Researcher: The target is an ArsR/SmtB family metalloregulator, a transcription factor: MENVKILKALAHPTRLHILSLLKSPAQSFTACNNLDKDAVGICVQEMTIVLNISQSTTSQHLSILHDAGLLTSTKIGKYTYFKRNETIIQQFADFVSKEI

The starting nanobody, numbered sequentially rather than by an antibody scheme, is: QVQLQESGGGLVQAGGSLRLSCAASGRPISDFVMGWFRKAPGKEREFVAAIESSGDTTYYADSVKGRFAFSRDNAKNTVYLQMNSLKPEDTAVYYCVAFDYSGATDDNYRVKMYWGQGTQVTVSS

In silico complex, binder last:
């Protein structure tokens, strides 16, 4: 079930933190660039800086969240940018409200 | 500095086609990864397509893949978005975007983003 995969993806403090940071990207990620972070999303390098962990570990967490459908990804140039998938997150919230 | 001017928007029936143009001035488009974003009422801005600064490699959002084609003409300093099989869900303001990666390095990423003014696309059912 996709809901079980979502629950497994959420069952890690770092991944919950990533989702929380991505609620307000412009506030959470202040690196010097002129990107519209709400429109584009956050790349692995920028997330790594804020989380202060290895880039490989950051990429692994982002991949787990993406594979669960909680993030969408966009490739622009040589960077991959991640955003919250608000549709899936809302559907999961509705599931929790109705079924749990 | 780069200035972007979109054109080609309008009203079209579902199943129809439109071609958006984005003419750049101030700098050559070969300096940038060029892209299209769109904003529908009640939704956040979403990525539509990007084309690499060199070559013709393109990336598309899943929602438009197979229906939209992005191309660049460096000689005319213009990019084009051919939109086919249009659906009411494609109704949005479409923005041309230039991504300047000239400041990006392996140790630090510095990317500048330049937005056009937008062009309205309306797809009637």
């Amino acid at each position: 079930m996709e809901n079980v995969k979502i629950l497994k993806a959420l069952a890690h403090p770092t991944r919950l933190h990533i989702l929380s940071l991505l609620k307000s990207p412009a506030q959470s990620f202040t690196a010097c660039n002129n990107l519209d972070k709400d429109a584009v999303g956050i790349c692995v390098q920028e997330m790594t800086i804020v989380l202060n962990i290895s880039q490989s570990t950051t990429s692994q967490h982002l991949s787990i969240l993406h594979d669960a459908g909680l993030l969408t990804s966009t490739k622009i140039g040589k960077y991959t940018y991640f955003k919250r998938n608000e549709t899936i997150i809302q559907q999961f919230a509705d599931f929790v409200s109705k079924e749990i | 500095q780069v200035q972007l001017q979109e054109s080609g928007g309008g009203l079209v029936q579902a199943g129809g086609s439109l071609r958006l143009s984005c003419a750049a001035s101030g700098r050559p488009i070969s300096d940038f990864v060029m892209g299209w974003f769109r904003k529908a009422p009640g939704k956040e801005r979403e990525f539509v397509a990007a084309i690499e600064s060199s070559g013709d490699t393109t990336y598309y959002a899943d929602s438009v893949k197979g229906r939209f084609a992005f191309s660049r003409d460096n000689a005319k300093n213009t990019v084009y978005l051919q939109m086919n099989s249009l659906k009411p869900e494609d109704t949005a303001v479409y923005y041309c975007v230039a991504f300047d990666y000239s400041g990006a390095t392996d140790d630090n990423y510095r990317v500048k983003m330049y937005w056009g003014q937008g062009t309205q696309v309306t797809v009637s059912s």

How does it sit?

Modeller: All structures and outcomes here are computed, with nothing measured. In CDR3, Phe99 rests on target Leu35, Val40 and Ile76, Tyr101 on target Ile76 and Tyr79, and Tyr109 on target Cys43, Gln45, Glu46 and Tyr79. CDR1 and CDR2 touch target Lys75 and Gly77, while framework Arg45 forms a salt bridge with target Asp36. This design is the first baseline, the best so far against which each trial is compared.

Researcher: Should Tyr59→Lys with Tyr101→Arg be avoided?

Modeller: Yes, predicted binding drops sharply, and no reliable pose emerges. Tyr59 lay against target Lys75, while Tyr101 hydrogen-bonded to target Tyr81 and the Ile76 backbone. Flexible, charged side chains may replace these rings poorly.

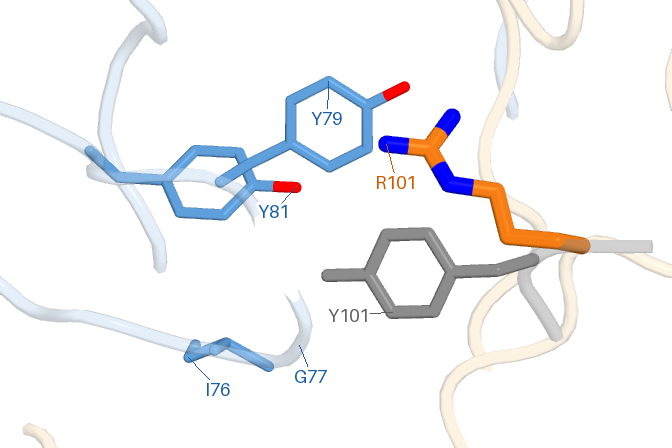
Tyr101→Arg overlaid on the baseline pose near target Ile76, Tyr79 and Tyr81, with the old side chain gray, the new orange and target residues blue. Dashes in these pictures mark polar contacts in a single prediction; the text counts only contacts that most of the models share.

Researcher: How does Tyr59→Ile with Tyr101→Asn compare with the baseline?

Modeller: It falls far short in predicted affinity, with no dependable placement. Asparagine can hydrogen-bond but probably lacks tyrosine's reach across target Ile76 and Tyr79. The CDR2 substitution could also contribute.

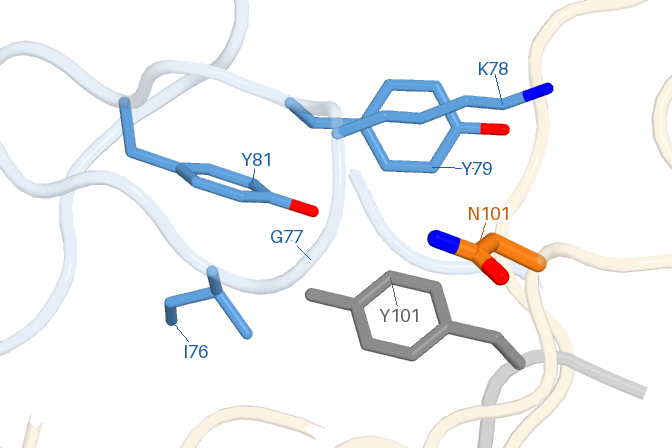
Tyr101→Asn beside target Ile76, Tyr79 and Tyr81.

Researcher: What is the expected outcome of Tyr59→Phe with Tyr109→Met?

Modeller: Probably unchanged binding, so the baseline stays. Phe59 still meets target Lys75, suggesting the hydroxyl is dispensable. Met109 keeps target Cys43, Gln45 and Glu46 but loses Tyr79, and binder Val33 and Trp115 each give up a contact.

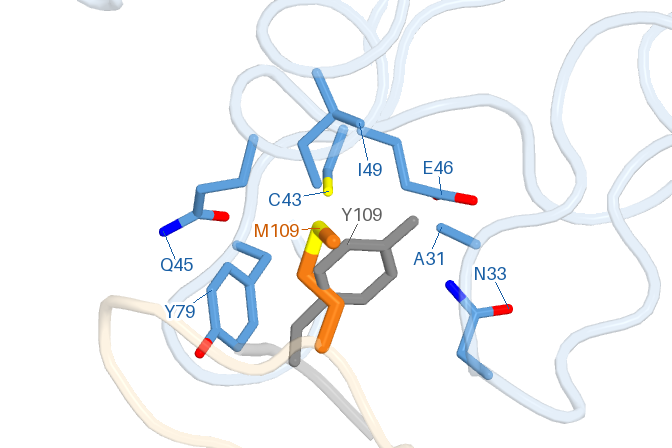
Tyr109→Met beside target Cys43, Gln45, Glu46 and Tyr79.

Researcher: Would Tyr109→Ser with Arg110→Gln raise or lower binding?

Modeller: Lower it, the prediction says. Ser109 abandons tyrosine's patch and only grazes target Cys32 and Asn33, while position 110 is marginal before and after. Lost bulk plausibly outweighs a new backbone hydrogen bond between binder Thr105 and target Tyr79.

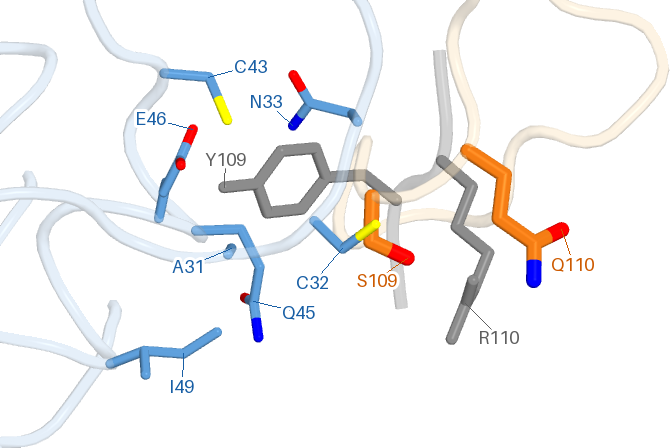
Tyr109→Ser and Arg110→Gln near target Cys32, Asn33, Gln45 and Glu46.

Researcher: Would Glu52→Leu with Phe99→Ile disrupt binding?

Modeller: Yes, severely in the model, which finds no convincing pose. Glu52, in CDR2, touched target Gly77. Phe99 spanned target Leu35, Val40 and Ile76, a hydrophobic patch that the shorter isoleucine may fill badly.

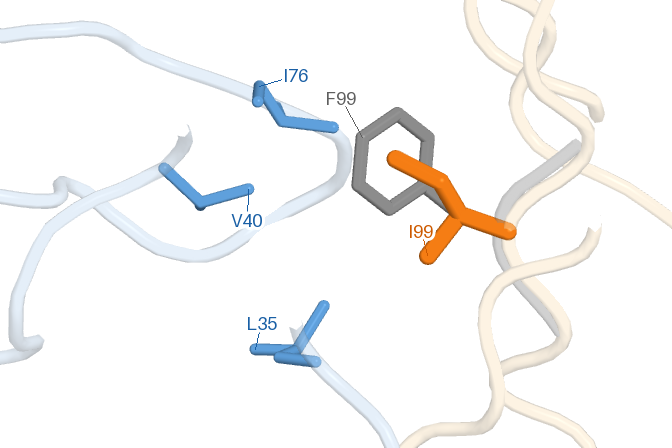
Phe99→Ile overlaid on the baseline pose, with target Leu35, Val40 and Ile76.

Researcher: Is Glu52→Leu with Tyr109→Lys one to avoid?

Modeller: Yes, computed binding plunges and the pose is uncertain. Lysine might seem to suit target Glu46, but it removes the broad ring lying on that patch. Leu52 confounds the reading.

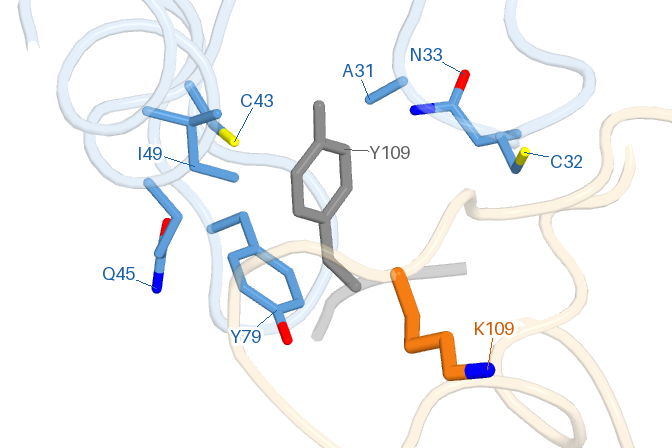
Tyr109→Lys overlaid on the baseline pose, with target Cys43, Gln45 and Tyr79.

Researcher: Where does Glu52→Ser with Tyr59→Trp stand against the baseline?

Modeller: Far below it in predicted affinity, without a trustworthy pose. Serine may lose the contact with target Gly77, or tryptophan may crowd target Lys75. The pair cannot separate these possibilities.

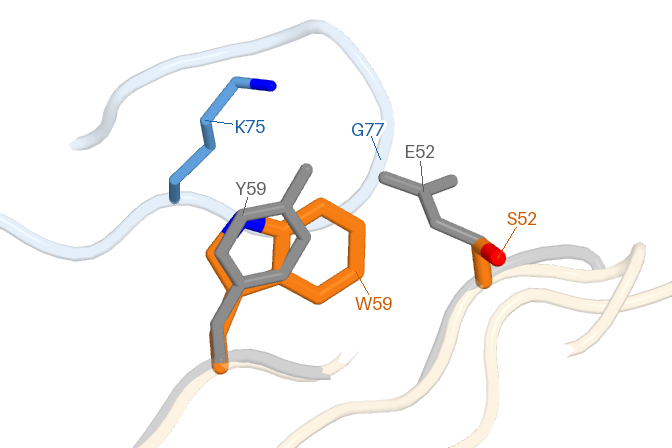
Tyr59→Trp and Glu52→Ser overlaid on the baseline pose, with target Lys75 and Gly77.

Researcher: What should I expect from Phe99→Trp with Tyr101→Asn?

Modeller: Probably much weaker binding, as no pose is well supported. Both original rings leaned on target Ile76. Enlarging one while shrinking the other plausibly spoils that fit.

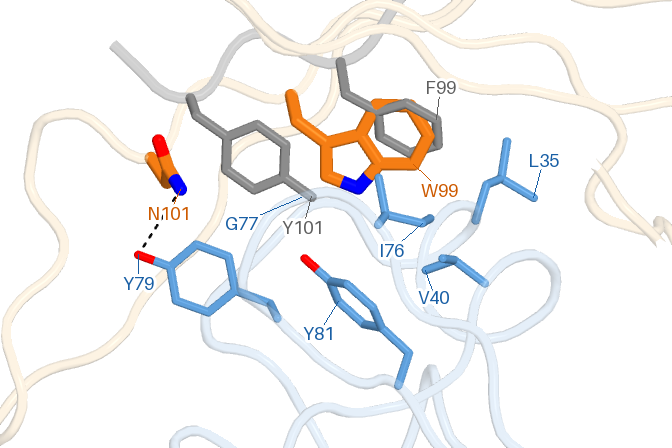
Phe99→Trp and Tyr101→Asn around target Leu35, Ile76 and Tyr79.

Researcher: Which way would Phe99→Met with Tyr101→Phe move binding?

Modeller: Steeply down, by prediction, with the placement unresolved. Both stay hydrophobic, but methionine lacks a flat face for target Leu35 and Val40, and phenylalanine lacks tyrosine's hydrogen-bonding hydroxyl. Either could matter.

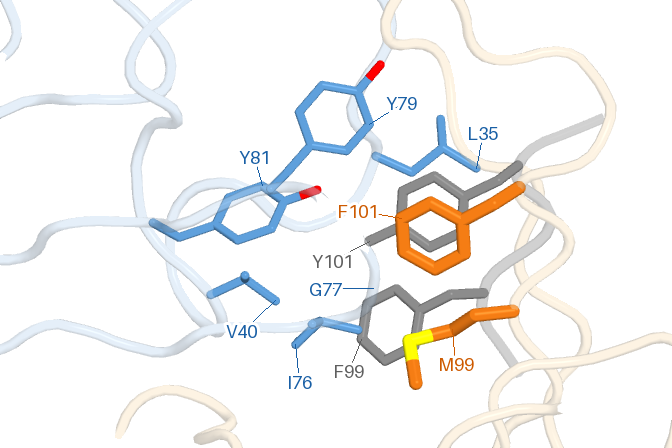
Tyr101→Phe and Phe99→Met near target Val40, Ile76 and Tyr81.

Researcher: Would Asn108→Phe with Val111→Ile disrupt binding?

Modeller: No, the pair enhances predicted binding and becomes the baseline. Asn108 had no lasting contact, whereas Phe108 covers target Ala31, Cys43, Gln45, Glu46, Ile49 and Tyr79, largely taking over Tyr109's place. Position 111 trades target Leu35 and a backbone hydrogen bond with Asn34 for Tyr79. Binder Asp106 also gains a salt bridge to target Lys78. Burying the new ring probably helps, though it is not tested alone.

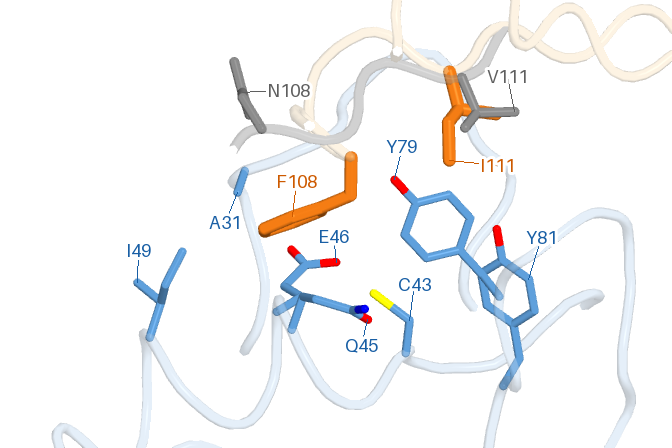
Asn108→Phe and Val111→Ile, with the old binder overlaid on the new pose, near target Cys43, Ile49 and Tyr79.

Researcher: Should Asp106→Pro with Phe108→Asn be avoided?

Modeller: Yes, modelled binding drops heavily and no clear pose remains. This removes both the charge pairing with target Lys78 and the ring beside target Ile49. Proline may also distort CDR3.

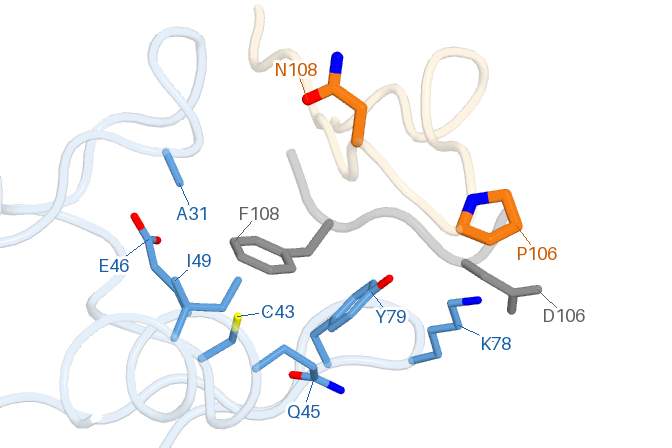
Phe108→Asn and Asp106→Pro overlaid on the baseline pose, with target Ile49, Lys78 and Tyr79.

Researcher: How does Glu52→Leu with Tyr109→Pro compare?

Modeller: It trails the baseline badly in predicted affinity, with no settled pose. Glu52 only brushed target Lys75 and Gly77, while Tyr109 lay on target Ala31 and Ile49. Proline sheds that aromatic surface and might strain the loop.

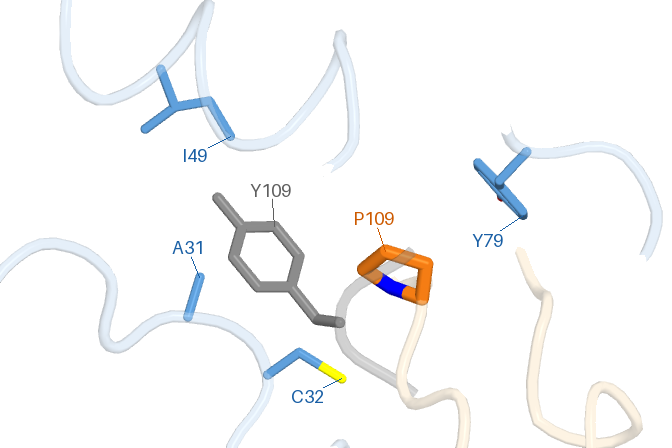
Tyr109→Pro overlaid on the baseline pose, with target Ala31 and Ile49.

Researcher: What is the expected outcome of Phe99→Glu with Tyr109→Phe?

Modeller: Probably greatly diminished binding, and the pose is unreliable. Glutamate would put a charge against target Leu35, Val40 and Ile76, which seems costlier than losing a hydroxyl near target Ala31.

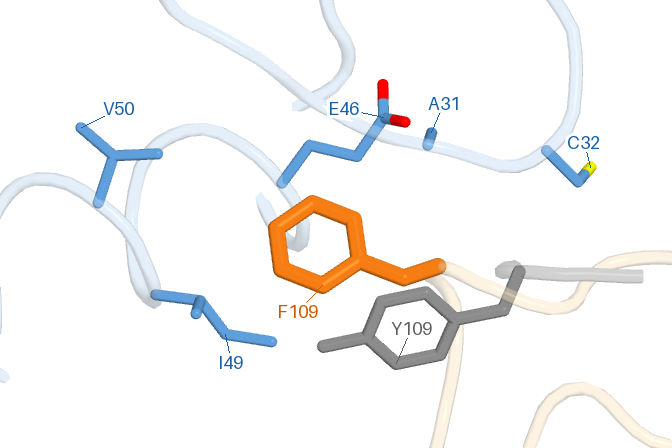
Tyr109→Phe beside target Ala31, Cys32 and Ile49.

Researcher: Would Glu52→Leu with Phe108→Tyr raise or lower binding?

Modeller: Lower it greatly, the model suggests, leaving no credible pose. The added hydroxyl may not fit among target Cys43, Ile49 and Tyr79. However, every pair that replaces Glu52 has fared this badly, which its light contacts do not explain.

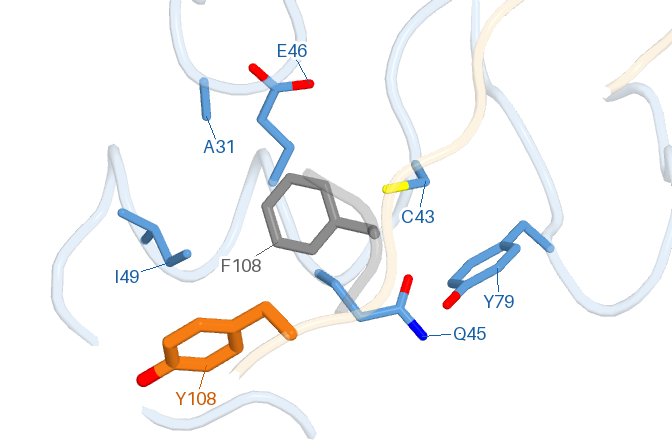
Phe108→Tyr overlaid on the baseline pose, with target Cys43, Ile49 and Tyr79.

Researcher: Would Tyr59→Arg with Lys112→Ile disrupt binding?

Modeller: No, predicted binding improves, and both are carried forward. Tyr59 had come to only skim target Lys75, whereas Arg59 lies against it despite their like charges. Ile112 touches target Asn34, as lysine did. Closer packing may help, but the contacts do not clearly explain the gain.

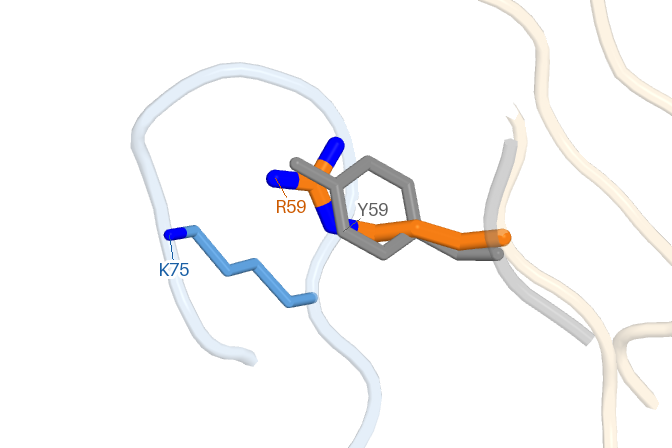
Tyr59→Arg beside target Lys75.

Researcher: Is Arg59→Lys with Tyr109→Phe best avoided?

Modeller: Yes, predicted binding drops. Lys59 hardly reaches target Lys75, so arginine's length and flat tip may count. Phe109 keeps target Ile49 and exchanges Ala31 for Cys32, Cys43, Gln45 and Glu46, so a wider footprint is no guarantee.

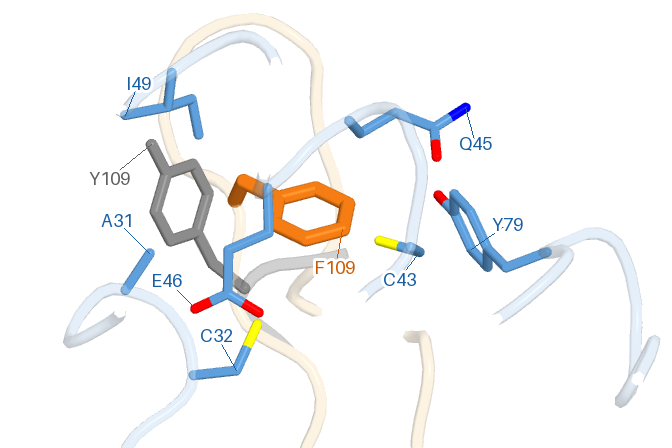
Tyr109→Phe near target Cys32, Gln45, Glu46 and Ile49.

Researcher: How does Phe99→His with Thr105→Asp compare with the baseline?

Modeller: It falls far short in computed affinity. His99 retains target Ile76 but loses Leu35 and Val40, while position 105 only grazes target Lys78 and Tyr79 either way. The smaller, more polar ring is the likelier cause.

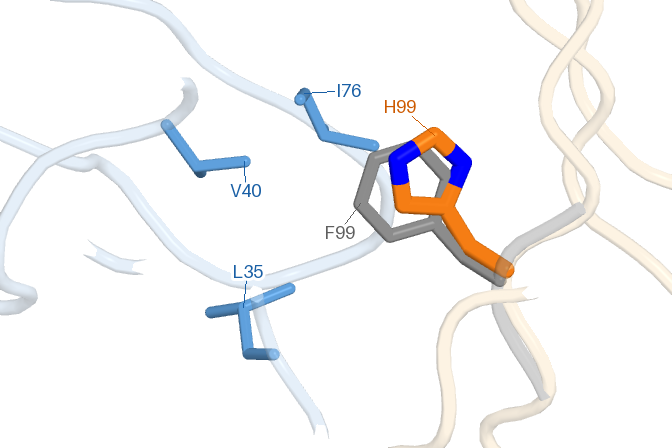
Phe99→His beside target Leu35, Val40 and Ile76.

Researcher: What is the expected outcome of Val33→Ile with Arg110→Asn?

Modeller: Probably improved binding, making this the baseline. In CDR1, Val33 scarcely met target Ile76 and Gly77, while the longer Ile33 settles on Ile76, plausibly extending the hydrophobic cover. Asn110 brushes target Asn33, where arginine had no stable contact. Binder Ile111 gains a backbone hydrogen bond with target Asn34 as Met113 loses one, and Tyr101 and Tyr109 each shed a contact.

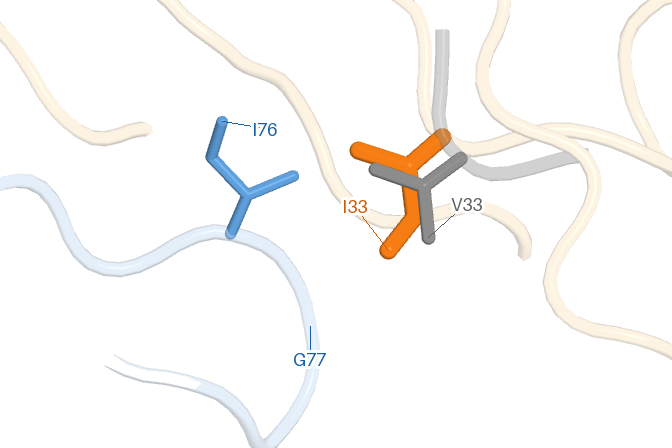
Val33→Ile beside target Ile76 and Gly77.

Researcher: Which design is best overall?

Modeller: That one, carrying Val33→Ile, Tyr59→Arg, Asn108→Phe, Arg110→Asn, Val111→Ile and Lys112→Ile. It is predicted to bind far better than the start, with moderate confidence in the interface. Its sequence is: QVQLQESGGGLVQAGGSLRLSCAASGRPISDFIMGWFRKAPGKEREFVAAIESSGDTTRYADSVKGRFAFSRDNAKNTVYLQMNSLKPEDTAVYYCVAFDYSGATDDFYNIIMYWGQGTQVTVSS

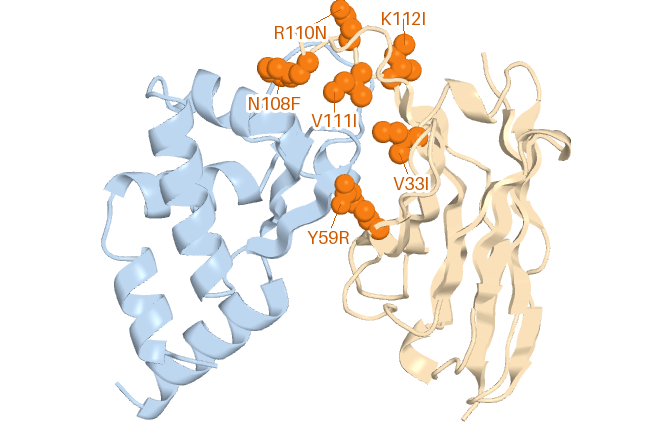
The final complex, with the target pale blue, the binder pale orange and side chains that differ from the start as orange spheres.

Researcher: What does this target want from a binder?

Modeller: The predictions favor hydrophobic cover on two patches. Around target Leu35 and Ile76, that means Phe99, supported by Ile33 and by Tyr101 with its hydrogen bonds. Around target Cys43, Ile49 and Tyr79, it means Phe108, with Tyr109 alongside and Ile111 on Tyr79. Framework Phe37, Phe47 and Trp115 add packing, and Arg45 pairs with target Asp36. At the edge, the favored combination has Arg59 against target Lys75 and Ile112 against target Asn34.

The predictions discourage replacing Glu52, Phe99, Tyr101 or Phe108, even with similar residues, and putting serine, lysine or proline at 109. Because every substitution comes paired with another, each of these preferences is an inference.